# Fitting a minibinder to thymidylate kinase

The binder covers a surface of thymidylate kinase where helices bearing nonpolar side chains lie beside loops rich in charged residues. It is a 69-residue helical minibinder that meets this target mainly through its third helix. Every structure and effect on binding described here comes from computation, not experiment.

Target sequence: MAAGLFVTFEGVEGAGKSTQVRLLRESLSRSGIAHVFTREPGGTPLGERMRELLIDPAQTMTAEAEVLLFNACRAELVDKIIAPALLERKLVVSDRFWDATLAYQGYGRGLPLSTLLTVSMFAARRLTPDITVLLDIPQTVSQSRLGGRAPDRLEAEDSRFHERVAHGYRDLAAKDPDRFVVLDGSRPPEELAAVILEAVKGRWHA

Starting binder: MSEAEELARRLREAIEEALEEFRGDEEAQRELRRVGRRAAAEDTLVDLLFVLAQFNRVYRRALRRRARR

This is the structural model for those sequences.
Amino acid sequence: MAAGLFVTFEGVEGAGKSTQVRLLRESLSRSGIAHVFTREPGGTPLGERMRELLIDPAQTMTAEAEVLLFNACRAELVDKIIAPALLERKLVVSDRFWDATLAYQGYGRGLPLSTLLTVSMFAARRLTPDITVLLDIPQTVSQSRLGGRAPDRLEAEDSRFHERVAHGYRDLAAKDPDRFVVLDGSRPPEELAAVILEAVKGRWHA
Amino acid sequence: MSEAEELARRLREAIEEALEEFRGDEEAQRELRRVGRRAAAEDTLVDLLFVLAQFNRVYRRALRRRARR
């Protein structure tokens, strides 16, 4: 059905995702490749409102409610943005997708992975990413990169939570190695960008 | 029958249908048979859901190849 390519970026905060997303966008524009860039949570009018709740440090919620709100955002984003763009043969890039739910709510909060996969596949209408770029960094590097700004609700969790999340991402990559491009996020940004572009263009032209 | 057993059965059926649908696509044949071996080897719901995700990607790749013809 979908002839386009679906690319996702994953990693803990401070891993350099935003830099790499921007550099990929610039490279695709220069290459004349039709593309759409989005993010989770958010990306639609309803999703952006739910994002405000999900990131607000003053907002409390159960782990289950958190999962359901993330997946409500996902359902909107897939229906309104991702699936239509793929049908139009575009390259779609999302900053986070369902791997983040598995890493944060599964490994981080202890919810069962089978439940999280089932709900995420339902929300995404079984759409799966073609390539997932995982930017992986040591905890100490992650902490130094975040300094100065107020944390959002998930960033405010303790270091053991974030260690479980980072471990979770590595475990997910090991379970699905043909989809993941795992990169050391501490490498120079231009080296990372070149590897990412090569992987994306290789799959785009295949 | 457990959820895992039911998923495994449905995966086997879907893989067999896809093998027939993409008979002329050698890469699809190779990829689908690999997914099939993984589906037969796994027995937990979590791992079978990862196999289902793999099947969906392989199927989409085969559709993309056919659309380019």
């Amino acid at each position: 059905m979908a002839a386009g390519l679906f690319v996702t970026f994953e990693g803990v905060e401070g891993a350099g995702k935003s830099t790499q997303v921007r550099l990929l966008r610039e490279s695709l524009s220069r290459s004349g490749i039709a593309h759409v860039f989005t993010r989770e949570p958010g990306g639609t009018p309803l999703g952006e409102r739910m994002r405000e709740l999900l990131i607000d440090p003053a907002q409390t919620m159960t782990a289950e409610a958190e999962v359901l709100l993330f997946n409500a955002c996902r359902a909107e984003l897939v229906d309104k943005i991702i699936a239509p763009a793929l049908l139009e043969r575009k390259l779609v890039v999302s900053d986070r997708f369902w791997d983040a739910t598995l890493a944060y709510q599964g490994y981080g909060r202890g919810l069962p992975l089978s439940t999280l996969l089932t709900v995420s596949m339902f929300a995404a209408r079984r759409l799966t990413p073609d390539i997932t770029v995982l930017l992986d960094i040591p905890q100490t590097v992650s902490q130094s990169r975040l300094g100065g700004r107020a944390p959002d609700r998930l960033e405010a969790e303790d270091s053991r939570f974030h260690e479980r999340v980072a471990h979770g991402y590595r475990d997910l990559a090991a379970k699905d190695p043909d989809r993941f491009v795992v990169l050391d996020g501490s490498r120079p940004p231009e080296e990372l960008a070149a590897v990412i572009l090569e992987a994306v263009k290789g799959r785009w032209h295949a | 029958m457990s959820e895992a057993e039911e998923l495994a059965r449905r995966l086997r059926e879907a893989i067999e249908e896809a093998l027939e649908e993409f008979r002329g696509d050698e890469e699809a044949q190779r990829e689908l048979r690999r997914v099939g071996r993984r589906a037969a080897a796994e027995d937990t719901l979590v791992d079978l859901l990862f196999v289902l995700a793999q099947f969906n990607r392989v199927y989409r790749r085969a559709l993309r190849r056919r659309a380019r013809r």

Each variant alters the baseline, the best binder so far, and replaces it only if it does better.

## A53L

Binder Ala53 just grazes target Met121 and Thr128. Is binding lower or higher after A53L?

Prediction: Neither; essentially the same. Leucine rests against both residues and reaches target Trp98, but filling this space brings no apparent advantage.

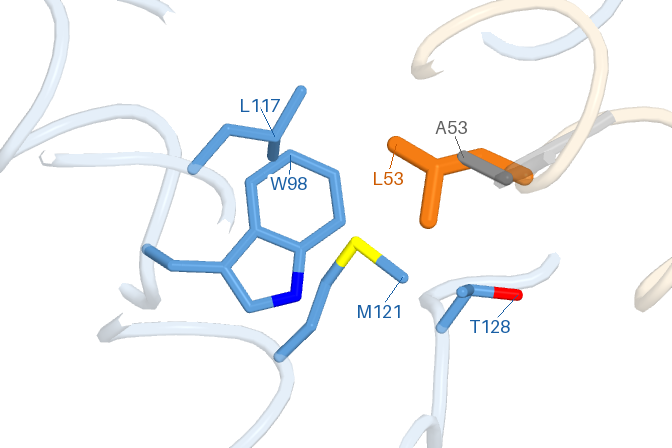
A53L, with the old side chain in gray, the new one in orange, and target Trp98, Leu117, Met121 and Thr128 in blue. Dashes in these pictures mark polar contacts in a single prediction; some don't hold up in repeat predictions, and the text doesn't count them.

## F50S+R57Q

Binder Phe50 sits against target Leu117, Leu172 and Lys175. Binder Arg57 touches target Asp130 and Arg179 and forms a salt bridge with Asp176. Does F50S+R57Q favour or disfavour binding?

Prediction: It strongly disfavours binding. The binder can no longer be placed reliably. Losing the nonpolar ring, the salt bridge or both could be responsible.

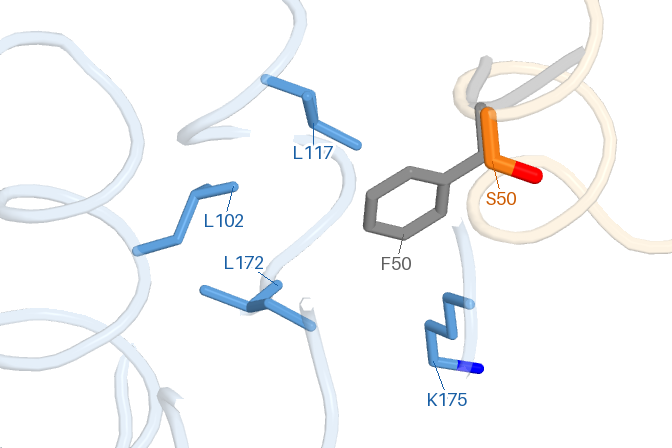
F50S, with the variant laid onto the baseline's pose, beside target Leu102, Leu117, Leu172 and Lys175.

## L45F

Binder Leu45, early in the third helix, leans on target Ser114. Is L45F a gain-of-affinity substitution?

Prediction: No, affinity is about unchanged. Phenylalanine meets the same serine, so the ring seems to offer nothing beyond what leucine supplies.

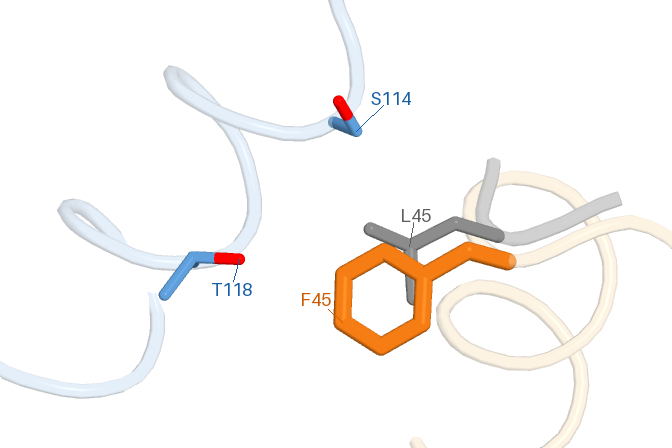
L45F beside target Ser114 and Thr118.

## V46T

Binder Val46 contacts target Leu113 and Ser114. Is V46T harmful or helpful?

Prediction: Helpful, apparently, and V46T joins the baseline. Threonine keeps only the Leu113 contact. It resembles valine in shape, and its hydroxyl may suit a partly exposed site, but the contacts do not explain the gain.

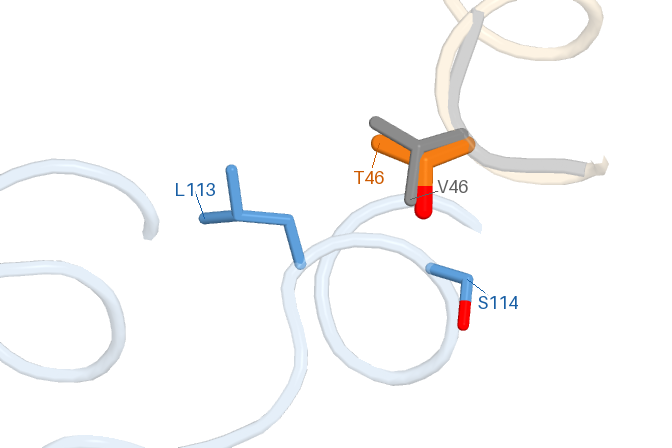
V46T beside target Leu113 and Ser114.

## L52P

Binder Leu52, within the third helix, lies against target Met121. Is binding lower or higher after L52P?

Prediction: Much lower. No dependable bound arrangement emerges. Proline lacks the backbone hydrogen-bond donor that a helix relies on, so it probably distorts the segment carrying most of the interface.

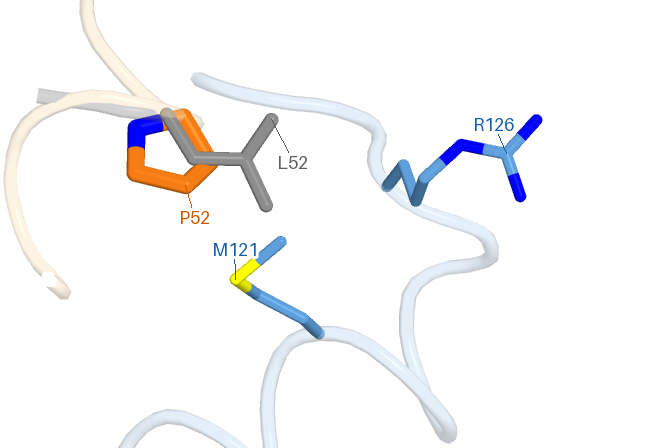
L52P near target Met121 and Arg126.

## L45S

Binder Leu45 rests on target Ser114. Does shortening it with L45S favour or disfavour binding?

Prediction: It disfavours binding. Serine makes no lasting contact with the target. Since phenylalanine is tolerated here, the position seems to need enough nonpolar bulk to reach across.

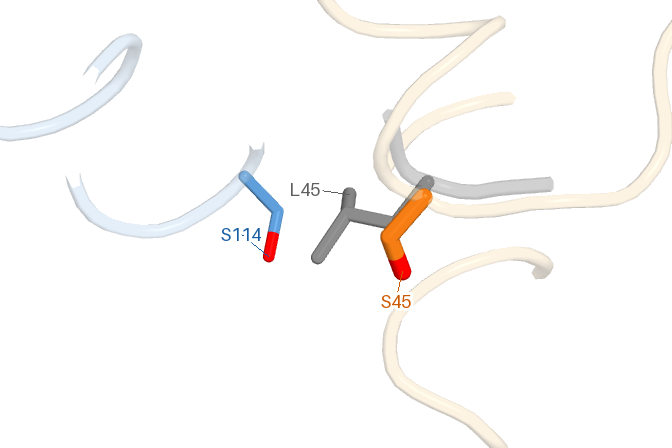
L45S opposite target Ser114.

## N56D+R68M

Binder Asn56 hydrogen-bonds to the backbone of target Arg126, and binder Arg68, near the chain's end, to that of target Ala206. Is N56D+R68M a gain-of-affinity pair?

Prediction: Yes, affinity improves, and both substitutions enter the baseline. Asp56 lies against target Arg126 and forms a salt bridge with it, while Met68 only brushes target Ala3. Binder Gln54 also picks up contacts with target Lys175 and Asp176. The new charge pair is a plausible cause, although this variant cannot divide the credit.

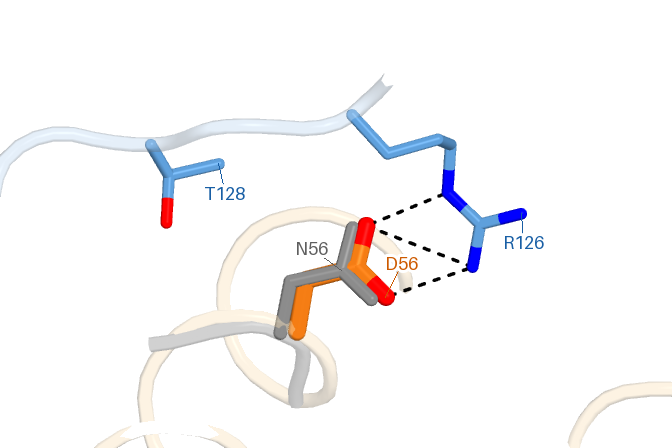
N56D beside target Arg126 and Thr128.

## Q54I

Binder Gln54 now hydrogen-bonds to the backbone of target Lys175 and touches Asp176. Is Q54I harmful or helpful?

Prediction: Helpful, apparently, so Q54I is carried forward. Isoleucine gives up the hydrogen bond but stays against Asp176, and binder Arg57 gains contact with target Thr128. A less flexible, nonpolar side chain may seat this stretch of helix better.

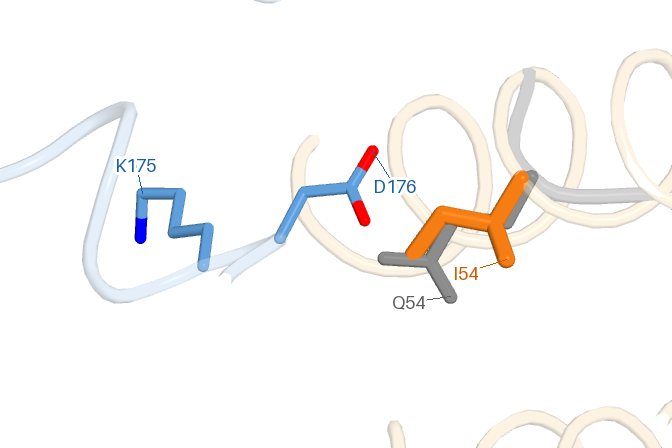
Q54I beside target Lys175 and Asp176.

## T46Y

Binder Thr46 touches only target Leu113. Is binding lower or higher after T46Y?

Prediction: Neither; essentially the same, and threonine stays. Tyrosine spreads over target Leu113, Ser114, Leu117 and Lys175. Among other shifts, however, binder Phe50 loses target Leu102 and binder Arg57 loses target Thr128, so gains and losses may cancel.

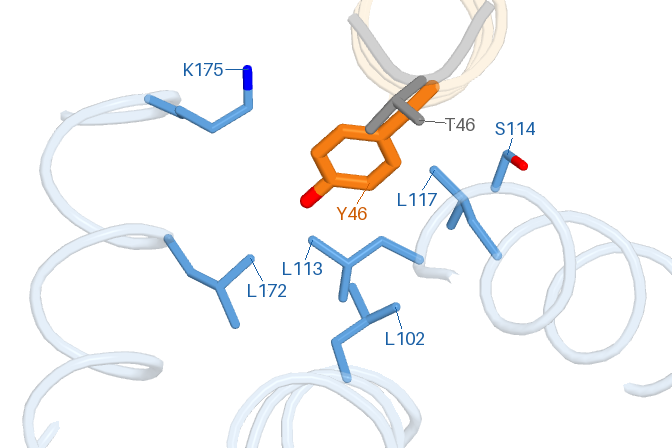
T46Y among target Leu102, Leu113, Ser114, Leu117, Leu172 and Lys175.

## A67Q

Binder Ala67, late in the third helix, scarcely reaches target Arg89. Does A67Q favour or disfavour binding?

Prediction: It does neither. Glutamine hydrogen-bonds to the backbone of target Ala3. A bond to a probably mobile chain end may be worth little more than the bonds to water it replaces.

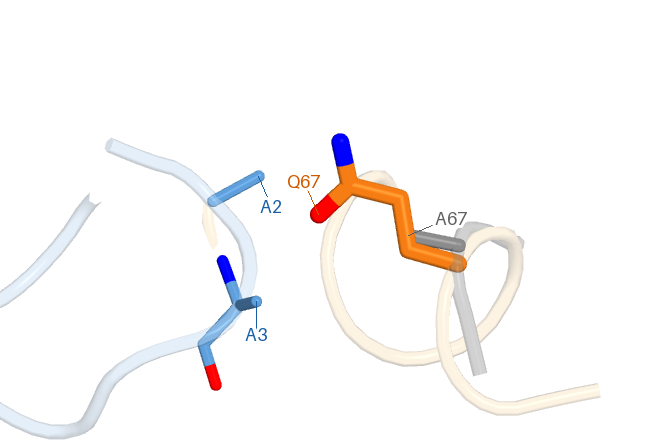
A67Q near target Ala2 and Ala3.

## L52Q

In this baseline, binder Leu52 contacts target Met121 and Arg126. Is L52Q a gain-of-affinity substitution?

Prediction: No, affinity is about unchanged. Glutamine retains only the Met121 contact. Tolerance of this polar, helix-compatible residue suggests that proline's penalty comes from the backbone more than from losing leucine.

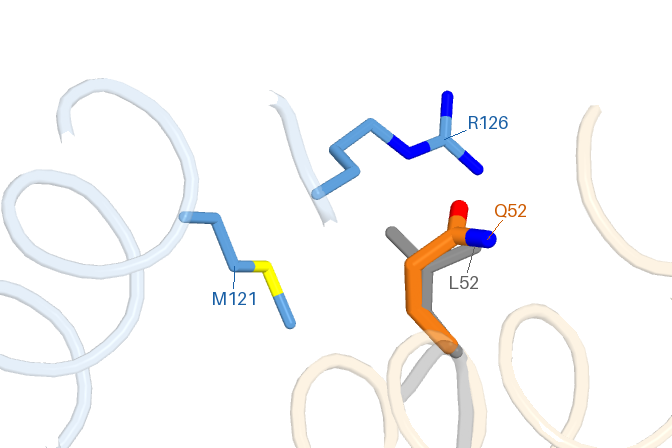
L52Q beside target Met121 and Arg126.

## R60I

Binder Arg60 forms a salt bridge with target Asp130 and a hydrogen bond to the backbone of target Gly4. Is R60I harmful or helpful?

Prediction: Harmful, apparently. Isoleucine loses both interactions, the likely cause, and merely skims target Arg126. Binder Arg64 takes up a salt bridge with Asp130 but loses its bonds to the backbone of target Ala3 and Arg203.

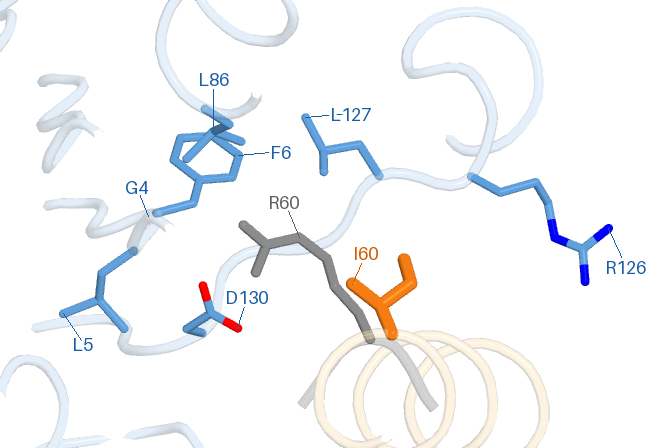
R60I with target residues including Gly4, Arg126 and Asp130.

## R57Y

Binder Arg57 lies along target Thr128, Asp130 and the like-charged Arg179, and pairs with target Asp176. Is binding lower or higher after R57Y?

Prediction: Much lower. Tyrosine still touches Thr128 and Asp130, but the Asp176 salt bridge and Arg179 contact disappear, as does the bond from binder Arg64 to target Ala3. The charge pair seems to outweigh any repulsion from Arg179.

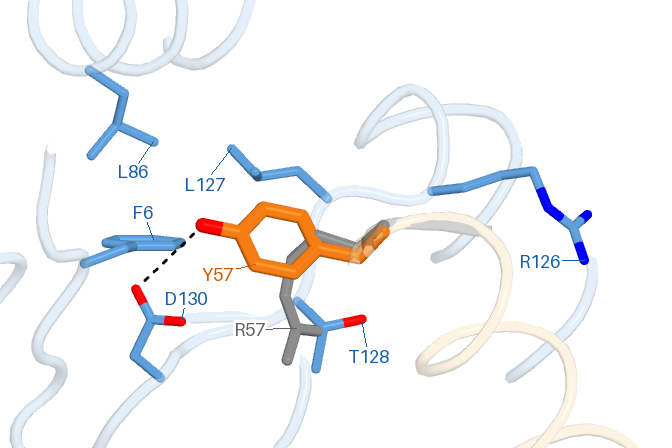
R57Y, with the old binder laid onto the new pose, near target residues including Arg126, Thr128 and Asp130.

## R60K+R61Y

Binder Arg60 links target Gly4 and Asp130, while binder Arg61 sits near another positive charge, target Arg203. Does R60K+R61Y favour or disfavour binding?

Prediction: It disfavours binding. Lys60 keeps the salt bridge but not the Gly4 bond, and Tyr61 hydrogen-bonds to Asp130 and Arg203. Binder Arg57 loses contact with target Thr128 and Asp130. Lysine may be unable to serve both partners, or tyrosine may crowd Arg57; neither substitution is isolated.

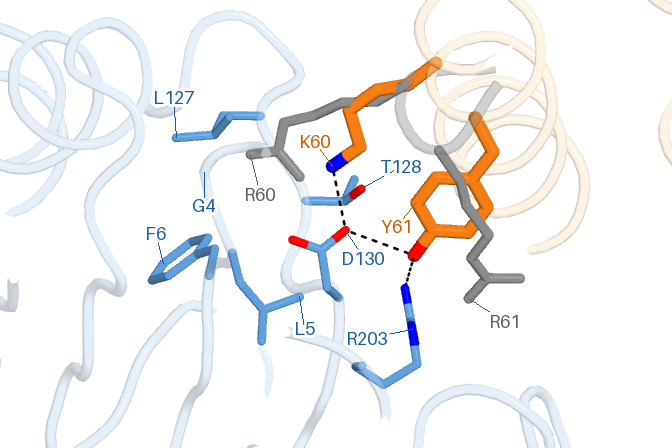
R60K+R61Y with target residues including Gly4, Thr128, Asp130 and Arg203.

## F50D

Binder Phe50 nestles among target Leu102, Leu117, Leu172 and Lys175. Is F50D a gain-of-affinity substitution?

Prediction: No, it sharply reduces affinity, leaving no trustworthy placement of the binder. Aspartate removes the ring and offers a charge to a leucine-lined patch, where shedding water is probably costly.

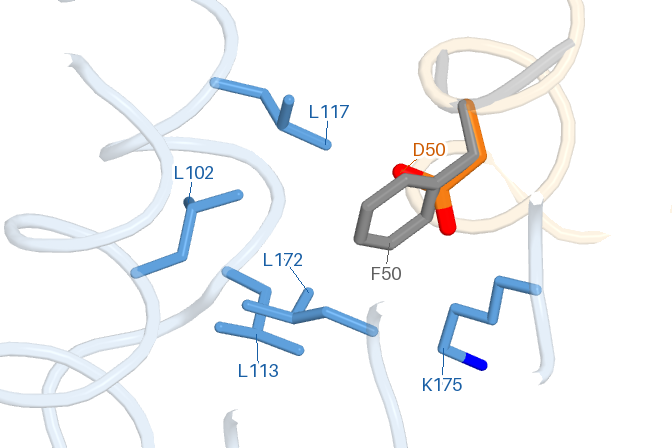
F50D, with the variant laid onto the baseline's pose, among target Leu102, Leu113, Leu117, Leu172 and Lys175.

## Y59V

Binder Tyr59 lies on the third helix without a consistent target contact. Is Y59V harmful or helpful?

Prediction: Neither, apparently. Valine also finds no stable partner, which fits a position outside the interface.

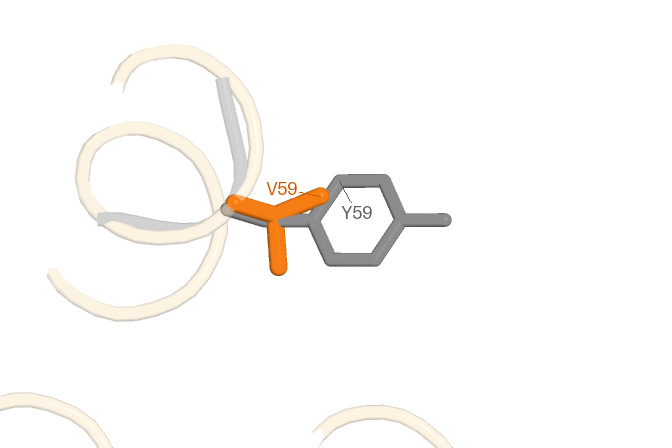
Y59V, with no target residue close enough to be drawn.

## D56T

Binder Asp56 rests against target Arg126 and pairs with its charge. Is binding lower or higher after D56T?

Prediction: Lower. Threonine touches Arg126 but cannot form the salt bridge. Binder Leu52 also loses Arg126, and binder Arg57 loses target Thr128. This supports the inference that negative charge matters at position 56.

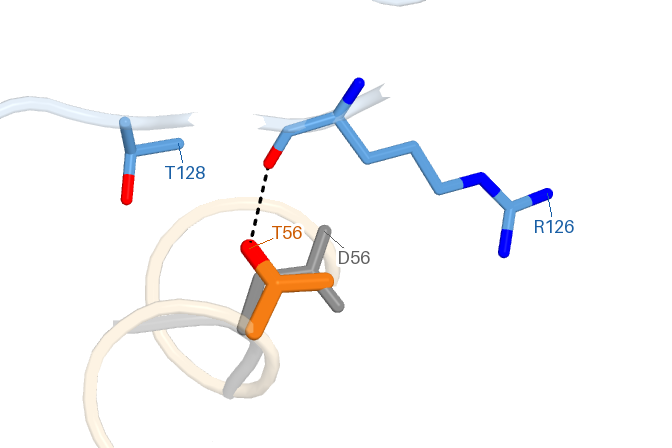
D56T beside target Arg126 and Thr128.

## R60N

Binder Arg60 reaches both target Asp130 and the backbone of Gly4. Does R60N, which keeps the position polar, favour or disfavour binding?

Prediction: It disfavours binding. Asparagine makes only glancing contact with target Ala2. Binder Arg64 again turns to Asp130, giving up backbone bonds to target Ala3, Arg203 and Trp204. Polarity alone seems unable to replace arginine's reach and charge.

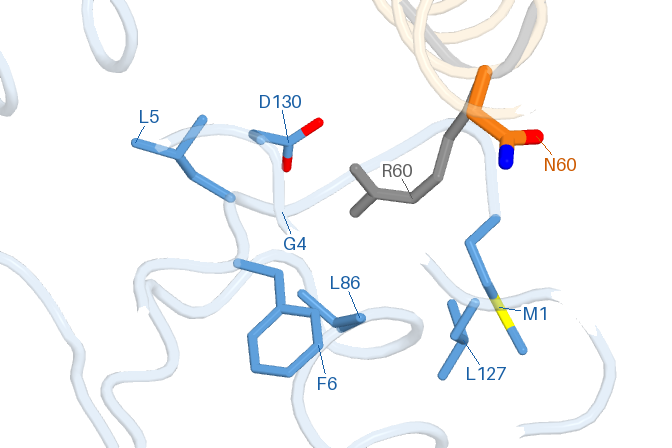
R60N with target residues including Met1, Gly4, Leu127 and Asp130.

## The final design and what this target wants

The best design carries V46T+Q54I+N56D+R68M. It is predicted to bind far better than the starting binder, and its interface is modelled with confidence.

Final binder: MSEAEELARRLREAIEEALEEFRGDEEAQRELRRVGRRAAAEDTLTDLLFVLAIFDRVYRRALRRRAMR

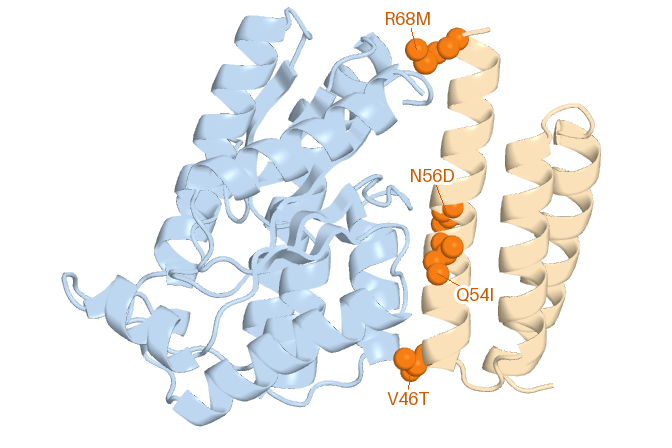
The final complex, with the target in pale blue, the binder in pale orange and the side chains that differ from the start as orange spheres.

The predictions favour an unbroken third helix that presents nonpolar side chains to the target's helices and matching charges to its loops. In the nonpolar region, binder Phe50 supplies a large ring to target Leu102, Leu117 and Leu172. Binder position 45 does best with bulk, either leucine or phenylalanine. Threonine is preferred to valine at 46, with tyrosine about as good, and isoleucine to glutamine at 54.

In the charged region, the predictions favour binder Asp56 opposite target Arg126, binder Arg57 opposite target Asp176, and binder Arg60 spanning target Asp130 and Gly4. Binder Asp47, Leu49 and Arg64 also make modelled contacts, though no variant replaces them.

The changes to avoid are a small charged residue at binder position 50, serine at 45, proline within the helix, and loss of the charges at 56, 57 or 60. Extra contacts from larger side chains at 46, 53 or 67 bring no predicted gain in these variants.